User: The target is a helix-turn-helix transcriptional regulator from Actinomycetes.

Target sequence: MVIFRRLLGEVLRAQRIRQGRTLRQVSADARVSLGYISEIERGQKEASSELLAALCAALDVPLSEILSEVSDAVALEEAALAMQLEDVTLDTTAMEQPLPDAGPRSGDVVASAA

Starting antibody Fv, with the heavy chain (HC) and light chain (LC) each numbered sequentially: VH: EVQLQESGAELVRPGTSVKMSCKAAGYTFTSSEIGWVKQRPGHGLEWIGDIYPKNGKTNYNEKFKGKATLTADTSSSTAYMQLSSLTSEDSALYYCARLTDDLFGSMDYWGQGTLVTVSA VL: DIVMTQSPASLSASVGETVTITCRASENIDTELTWYQQKQGKSPQLLVYNADNLAEGVPSRFSGSGSGTQFSLKINSLQPEDFGSYYCQHNSLASITFGTGTKLEIK

Co-folded model of the target and the binder:
């Protein structure tokens, strides 16, 4: 499942780190509590519209740029989930091929039990 | 192991300056802020300020602006605090401590303290 | 500026007792409170961060709780090594404030 608040938090954290700033420094500039920013960055709380605006202003980054980065992150995770479903489907098809009965051989236990 | 080793005790006269050090070991010095804390007998803990060694940015308690000057030398992994225009009110134990974003700006490792005694 | 007031200022208790120390913030600070222990003649040590998270290596007999303006540090089954002073701390907009302190004396 793709979780927006987690990806938003990661994008904001990456932006802050790229600028070489600490949470305390951004907290002071945004006039937002350090704990609130920390929980937003860790995906543990939803960012209110007001909080997000304050963070973008403190980071001197347009909200549109943040949202674009989040969109890219979401797209990447959606693609990864699609590949997981493809792999499961391929594995199911492979398991439907003729598979010899697992014999009681010690060496044959090698994951061939596929 | 994270360690903060502070310089030794200082006995100084009023009106002079003193500079103490805090040498960091066991972690990447530029990854965390270093804070400074004052403790006098009968008084609790009082935050003086902090410095981020990566970029030299400082924060000061308003009470200590003009009194304390914080610097850091990344090549020696050492933070410094200079106290100027010393008075008897500056006689105290001074700690350095590492501030950590992951612990919500808590001070997770402390130096042993530098005792400053201002005596006529 | 936020003022952090601890109570009691001083407390005496016997080994094995359970004690509770409180920290009161002058305004809402959500859960952004840290507790330190300072044993006699030693540097402070981190106990609890963000109101209720134990720092690494802290015995489970310690617990923090609270939110808003009222916070508590509880010590279950008090041990002789627990005596000393306890301080709360809050970090507001890169400004740090310590509580007034509580001295715990073991009988």
């Amino acid at each position: 499942m793709v979780i927006f608040r987690r990806l938003l938090g990661e994008v904001l954290r990456a932006q802050r780190i790229r600028q070489g700033r600490t949470l305390r420094q951004v907290s002071a500039d945004a006039r937002v509590s350090l704990g609130y920013i920390s929980e937003i960055e860790r995906g543990q709380k939803e960012a209110s519209s007001e909080l997000l605006a304050a963070l973008c202003a403190a980071l001197d980054v347009p909200l549109s740029e943040i949202l674009s980065e989040v969109s890219d992150a979401v797209a990447l995770e959606e693609a990864a989930l699609a590949m997981q479903l493809e792999d499961v489907t391929l594995d199911t098809t492979a398991m439907e091929q003729p598979l010899p009965d697992a014999g009681p051989r010690s060496g044959d236990v090698v994951a061939s039990a596929a | 192991e994270v360690q903060l080793q502070e310089s030794g005790a200082e006995l100084v006269r009023p009106g002079t300056s003193v500079k103490m050090s805090c040498k960091a070991a066991g972690y990447t010095f530029t990854s965390s802020e270093i804070g400074w804390v004052k403790q006098r007998p009968g008084h609790g803990l009082e935050w003086i300020g902090d410095i981020y060694p990566k970029n030299g940015k400082t924060n000061y308690n308003e009470k200590f602006k003009g009194k304390a000057t914080l610097t850091a030398d990344t090549s020696s992994s050492t933070a410094y605090m200079q106290l100027s225009s010393l008075t008897s009110e500056d006689s105290a134990l001074y700690y350095c401590a590492r501030l950590t974003d992951d612990l919500f700006g808590s001070m997770d490792y402390w130096g042993q303290g530098t005792l400053v005694t201002v005596s006529a | 500026d936020i003022v952090m007031t601890q109570s009691p200022a001083s407390l005496s208790a016997s080994v094995g007792e359970t004690v509770t120390i409180t920290c009161r913030a002058s305004e809402n600070i959500d859960t952004e409170l840290t507790w330190y222990q300072q044993k006699q003649g030693k540097s402070p040590q981190l106990l609890v961060y963000n109101a209720d998270n134990l720092a690494e290596g802290v015995p489970s007999r310690f617990s923090g709780s609270g939110s808003g303006t009222q916070f508590s540090l509880k010590i279950n089954s008090l041990q002789p090594e627990d005596f000393g002073s306890y301080y709360c701390q809050h970090n507001s907009l890169a400004s740090i404030t310590f509580g007034t302190g509580t001295k715990l004396e073991i009988k």

All structures and outcomes here come from computational predictions of the interface, not from measurements.

What happens in the first trial, LC L93V?

Model: It is disfavored by the calculation, so the starting sequence remains the working design. LC L93, in CDR-L3, rests against R31 and V32 in a loop of the target. With valine, the complex cannot be placed confidently. The shorter side chain may fail to reach that loop, though there are no reliable new contacts to confirm this.

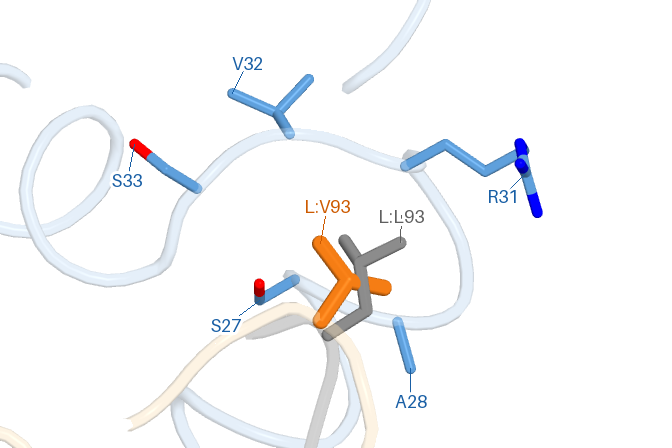
LC L93V near target S27, A28, R31, V32 and S33, with the old side chain gray, the new one orange and target residues blue. Each close-up shows one of several predicted models, with close polar atoms joined by dashes; the discussion ignores those that don't recur across predictions.

User: What about LC I96L, in the same CDR?

Model: The calculation strongly disfavors it, and the isoleucine stays. LC I96 only grazes target R24, yet leucine leaves the binding arrangement uncertain. So faint a contact does not explain so large a loss. Perhaps the branching of isoleucine helps shape the antibody surface around R24.

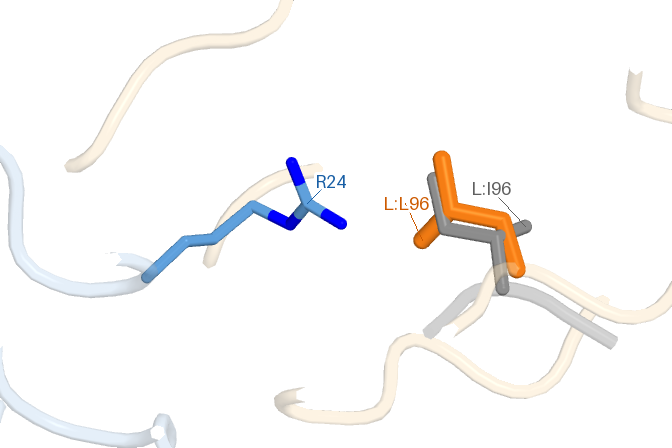
LC I96L with target R24.

User: How does LC T31R fare?

Model: The calculation is essentially indifferent, and it is not adopted. Neither threonine nor arginine at this CDR-L1 position makes a lasting contact with the target, so the added charge appears to find no partner.

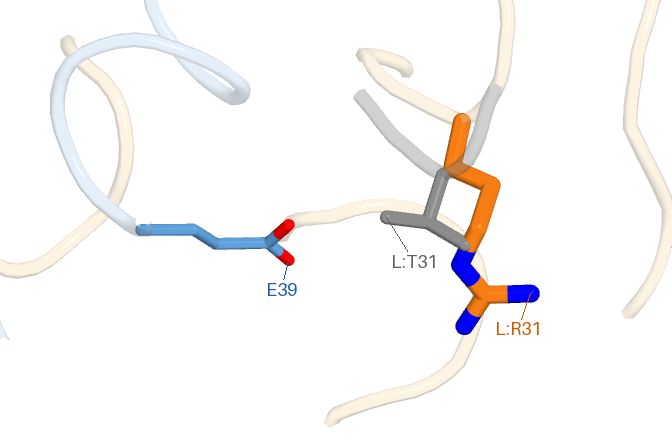
LC T31R with target E39.

User: And arginine in CDR-L3, as LC L93R?

Model: This substitution is disfavored, so leucine is kept. Its packing against target R31 and V32 again gives way to a complex with no dependable arrangement. Since both a smaller hydrophobic residue and a longer charged one lose ground, the site probably suits leucine's combination of reach and nonpolar character.

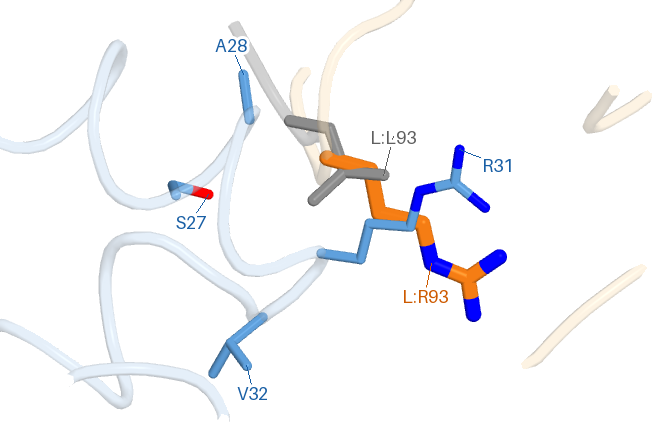
LC L93R with target S27, A28, R31 and V32.

User: What does HC D101E do?

Model: It is neither favored nor disfavored, and the working design keeps aspartate. HC D101, in CDR-H3, forms a salt bridge with target R16, hydrogen-bonds to the backbone of L23 and lies against T22 and L23. Glutamate preserves all of this except the T22 contact, while HC N55 gains a hydrogen bond to the backbone of target G20. Either acid seems able to serve R16.

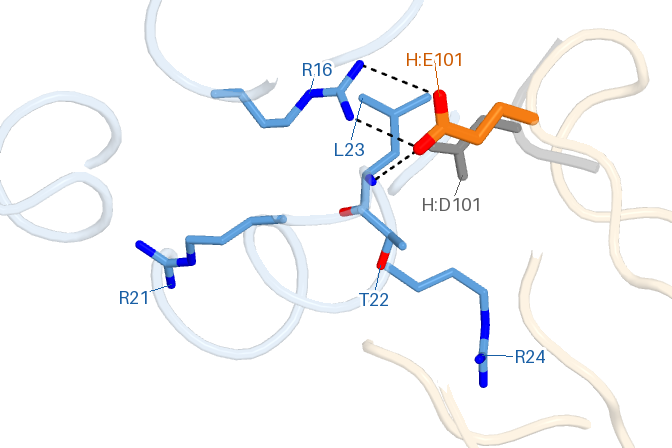
HC D101E with target R16, R21, T22, L23 and R24.

User: How does HC Y52K turn out?

Model: It is heavily disfavored by the calculation and is dropped. The ring of HC Y52, in CDR-H2, lies against target T22 and Q25, whereas the lysine variant yields no trustworthy model of the complex. Lysine gives up a flat packing surface and brings positive charge toward an arginine-rich stretch of the target, and either could contribute.

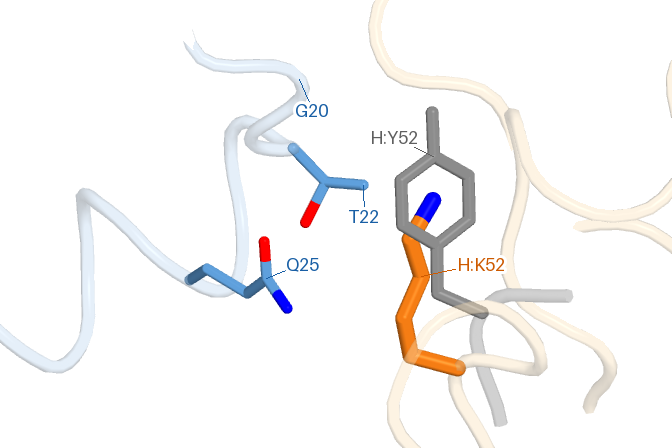
HC Y52K with target G20, T22 and Q25.

User: What is the result for LC S92F?

Model: The calculation favors it, and it enters the working design. The serine in CDR-L3 has no persistent target contact, and phenylalanine just brushes target S33. Nearby, LC E32 trades its hydrogen bond to S33 for one to the backbone of target L34. The ring's own contact is slight, so the benefit may come from how CDR-L1 and CDR-L3 settle against the target.

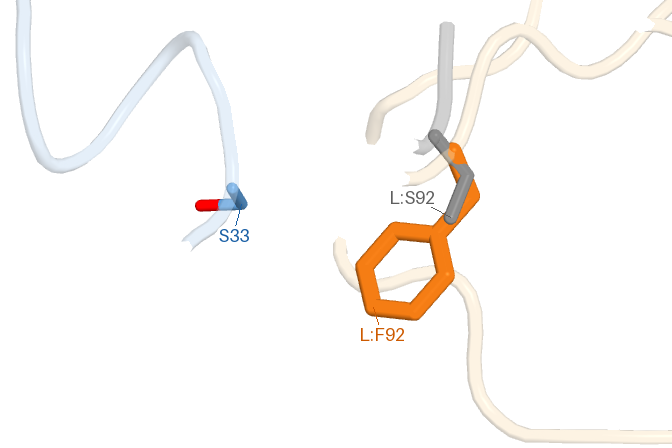
LC S92F with target S33.

User: With that in place, what about HC L99H?

Model: Histidine is disfavored here and is not carried forward. Like the leucine in CDR-H3, it packs against target R24. Elsewhere, HC F104 gains contact with target S38 and HC K57 no longer sits near the like-charged target R21, but HC D101 loses a hydrogen bond to the R24 backbone. A rigid, polar ring may fit beside the arginine less well than leucine does.

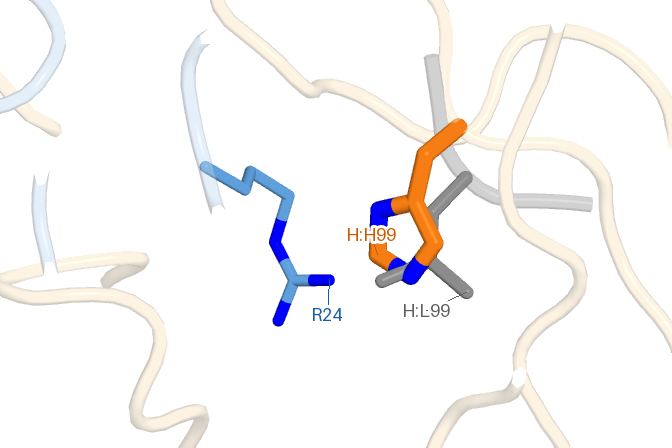
HC L99H with target R24.

User: And HC Y52W?

Model: That is disfavored by the calculation, leaving tyrosine in place. In the current working design, tyrosine touches target R21, T22 and Q25. Tryptophan keeps these and reaches G20, but HC E33 loses its hydrogen bond to target T22 and HC K54 loses its contact with G20. The larger ring may crowd its neighbors. Together with the lysine result, this suggests a site suited to a ring of tyrosine's size.

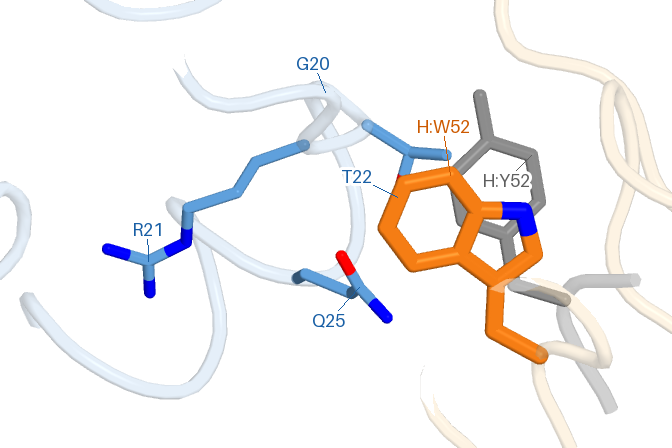
HC Y52W with target G20, R21, T22 and Q25.

User: What comes of HC K54R?

Model: The calculation finds little difference, so lysine stays. Both residues at this CDR-H2 position touch target G20, and arginine adds a hydrogen bond to the backbone of target I17. That bond brings no clear gain, perhaps because it must offset the cost of pinning down a flexible side chain.

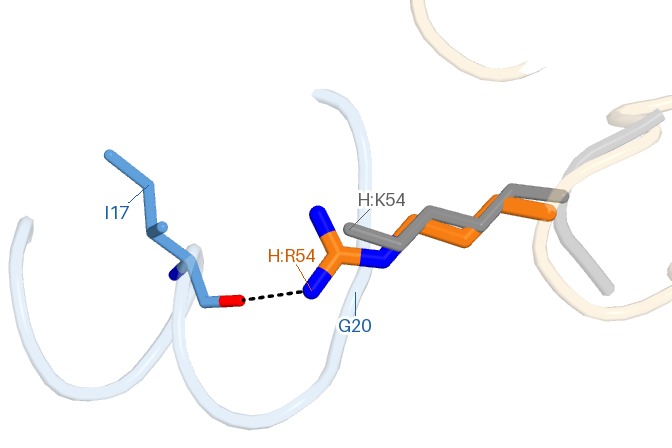
HC K54R with target I17 and G20.

User: How about HC F104L?

Model: It comes out about even and is not taken up. The phenylalanine in CDR-H3 contacts target L34 and G35, while leucine retains only L34. HC D101 also loses its hydrogen bond to the backbone of target R24. In this setting, the aromatic ring appears dispensable.

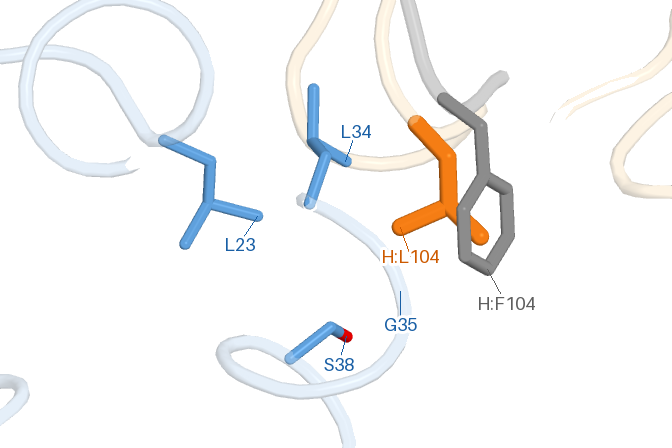
HC F104L with target L23, L34, G35 and S38.

User: What happens with LC E32D?

Model: Aspartate is favored by the calculation and joins LC S92F in the working design. The glutamate in CDR-L1 packs against target S33 and hydrogen-bonds to the backbone of L34. Aspartate keeps both interactions, packs against L34 and adds a hydrogen bond to the G35 backbone. These residues begin a target helix, where free backbone NH groups welcome a carboxylate, and the shorter acid probably caps that end more neatly.

Elsewhere, HC F104 gains contacts with target S38 and R42, and HC K57 is no longer close to target R21. The hydrogen bonds from HC E33 to target T22 and from HC D101 to the R24 backbone are lost.

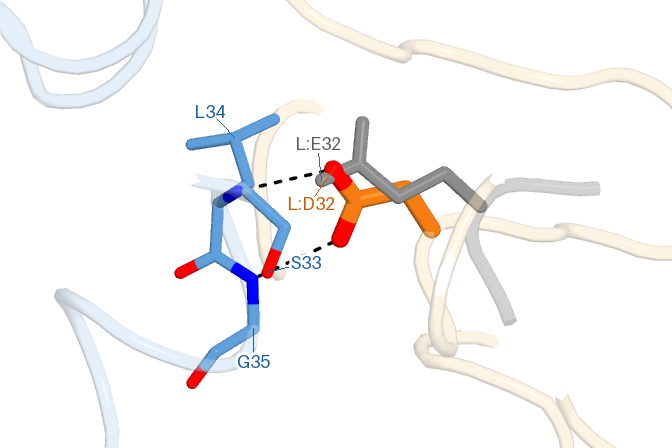
LC E32D with target S33, L34 and G35.

User: What does the calculation make of HC D101S?

Model: It disfavors the substitution, and aspartate is retained. Serine still touches target L23 and hydrogen-bonds to its backbone, but the salt bridge with R16 and the T22 contact disappear. Glutamate also gives up T22 without a penalty, which points to the negative charge facing R16 as the important feature.

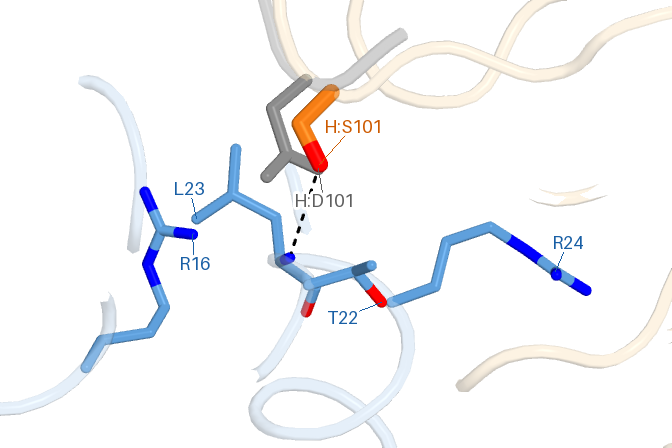
HC D101S with target R16, T22, L23 and R24.

User: What about HC F104L, now that LC D32 is present?

Model: This time it is favored, and the working design takes it on. Phenylalanine now lies against target G35, S38 and R42, while leucine touches only S38, so the contacts alone do not explain the gain. The only sequence difference from the earlier trial of this substitution is LC E32D. A smaller side chain may fit better once aspartate engages the start of the same target helix.

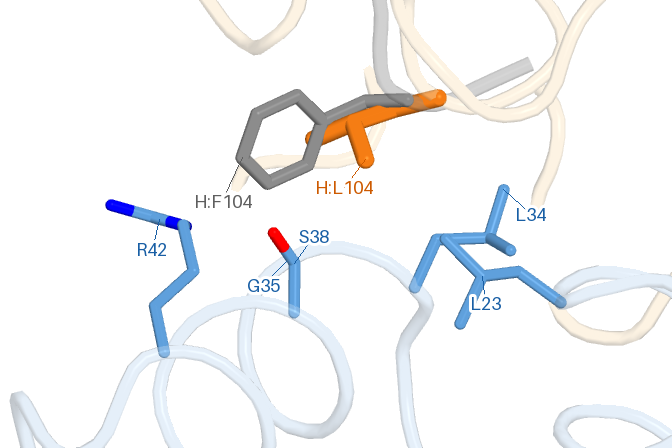
HC F104L with target L23, L34, G35, S38 and R42.

User: And HC E33L?

Model: The calculation disfavors it by a wide margin, so glutamate stays. HC E33, in CDR-H1, packs against target T22 and forms a salt bridge with R24. Leucine keeps the packing but cannot pair with the arginine. Losing that charge pair is the likely cause, even though HC D50 offers R24 another acidic partner.

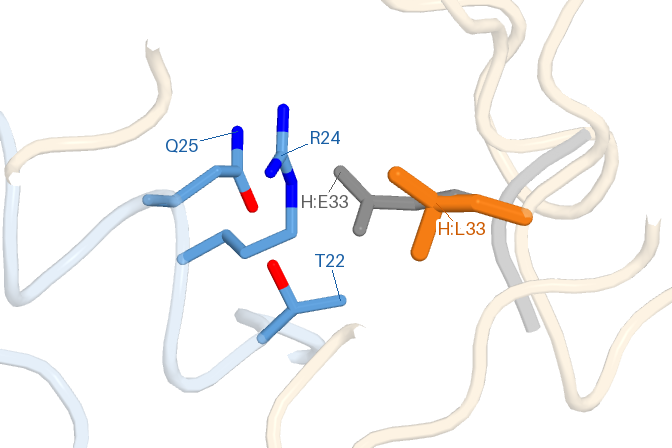
HC E33L with target T22, R24 and Q25.

User: Which design is best overall?

Model: The one carrying LC S92F + LC E32D + HC F104L. The calculation favors it strongly over the start and predicts its interface with confidence, though whether it really binds is unknown.

Final sequence: VH: EVQLQESGAELVRPGTSVKMSCKAAGYTFTSSEIGWVKQRPGHGLEWIGDIYPKNGKTNYNEKFKGKATLTADTSSSTAYMQLSSLTSEDSALYYCARLTDDLLGSMDYWGQGTLVTVSA VL: DIVMTQSPASLSASVGETVTITCRASENIDTDLTWYQQKQGKSPQLLVYNADNLAEGVPSRFSGSGSGTQFSLKINSLQPEDFGSYYCQHNFLASITFGTGTKLEIK

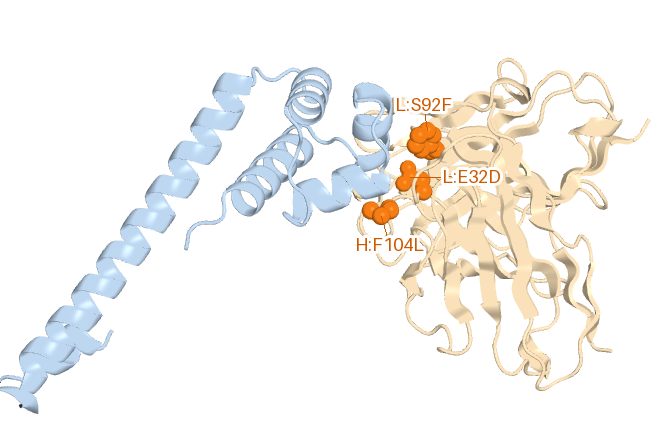
The whole final complex, with the target pale blue, the binder pale orange and side chains that differ from the start as orange spheres.

User: What does this target want from a binder?

Model: The predictions favor acids facing its arginines. Target R24 is central, forming salt bridges with HC E33 and HC D50 while HC L99, LC N91 and LC A94 pack around it. Target R16 calls for an acid at HC 101, where aspartate and glutamate do about equally well.

Around target S33, L34 and G35, the predictions favor the short acid LC D32 bonding to the backbone, with LC D30 and LC F92 against S33. Once LC D32 is present, leucine is preferred to phenylalanine at HC 104, beside target S38. The other preferred side chains are tyrosine at HC 52 against target T22, leucine at LC 93 against target R31 and V32, and isoleucine at LC 96.

The predictions argue against removing the charge at HC 33 or HC 101, placing lysine or tryptophan at HC 52, or using histidine at HC 99. They also disfavor valine or arginine at LC 93 and even leucine at LC 96. Arginine at LC 31 or HC 54 offers no predicted advantage.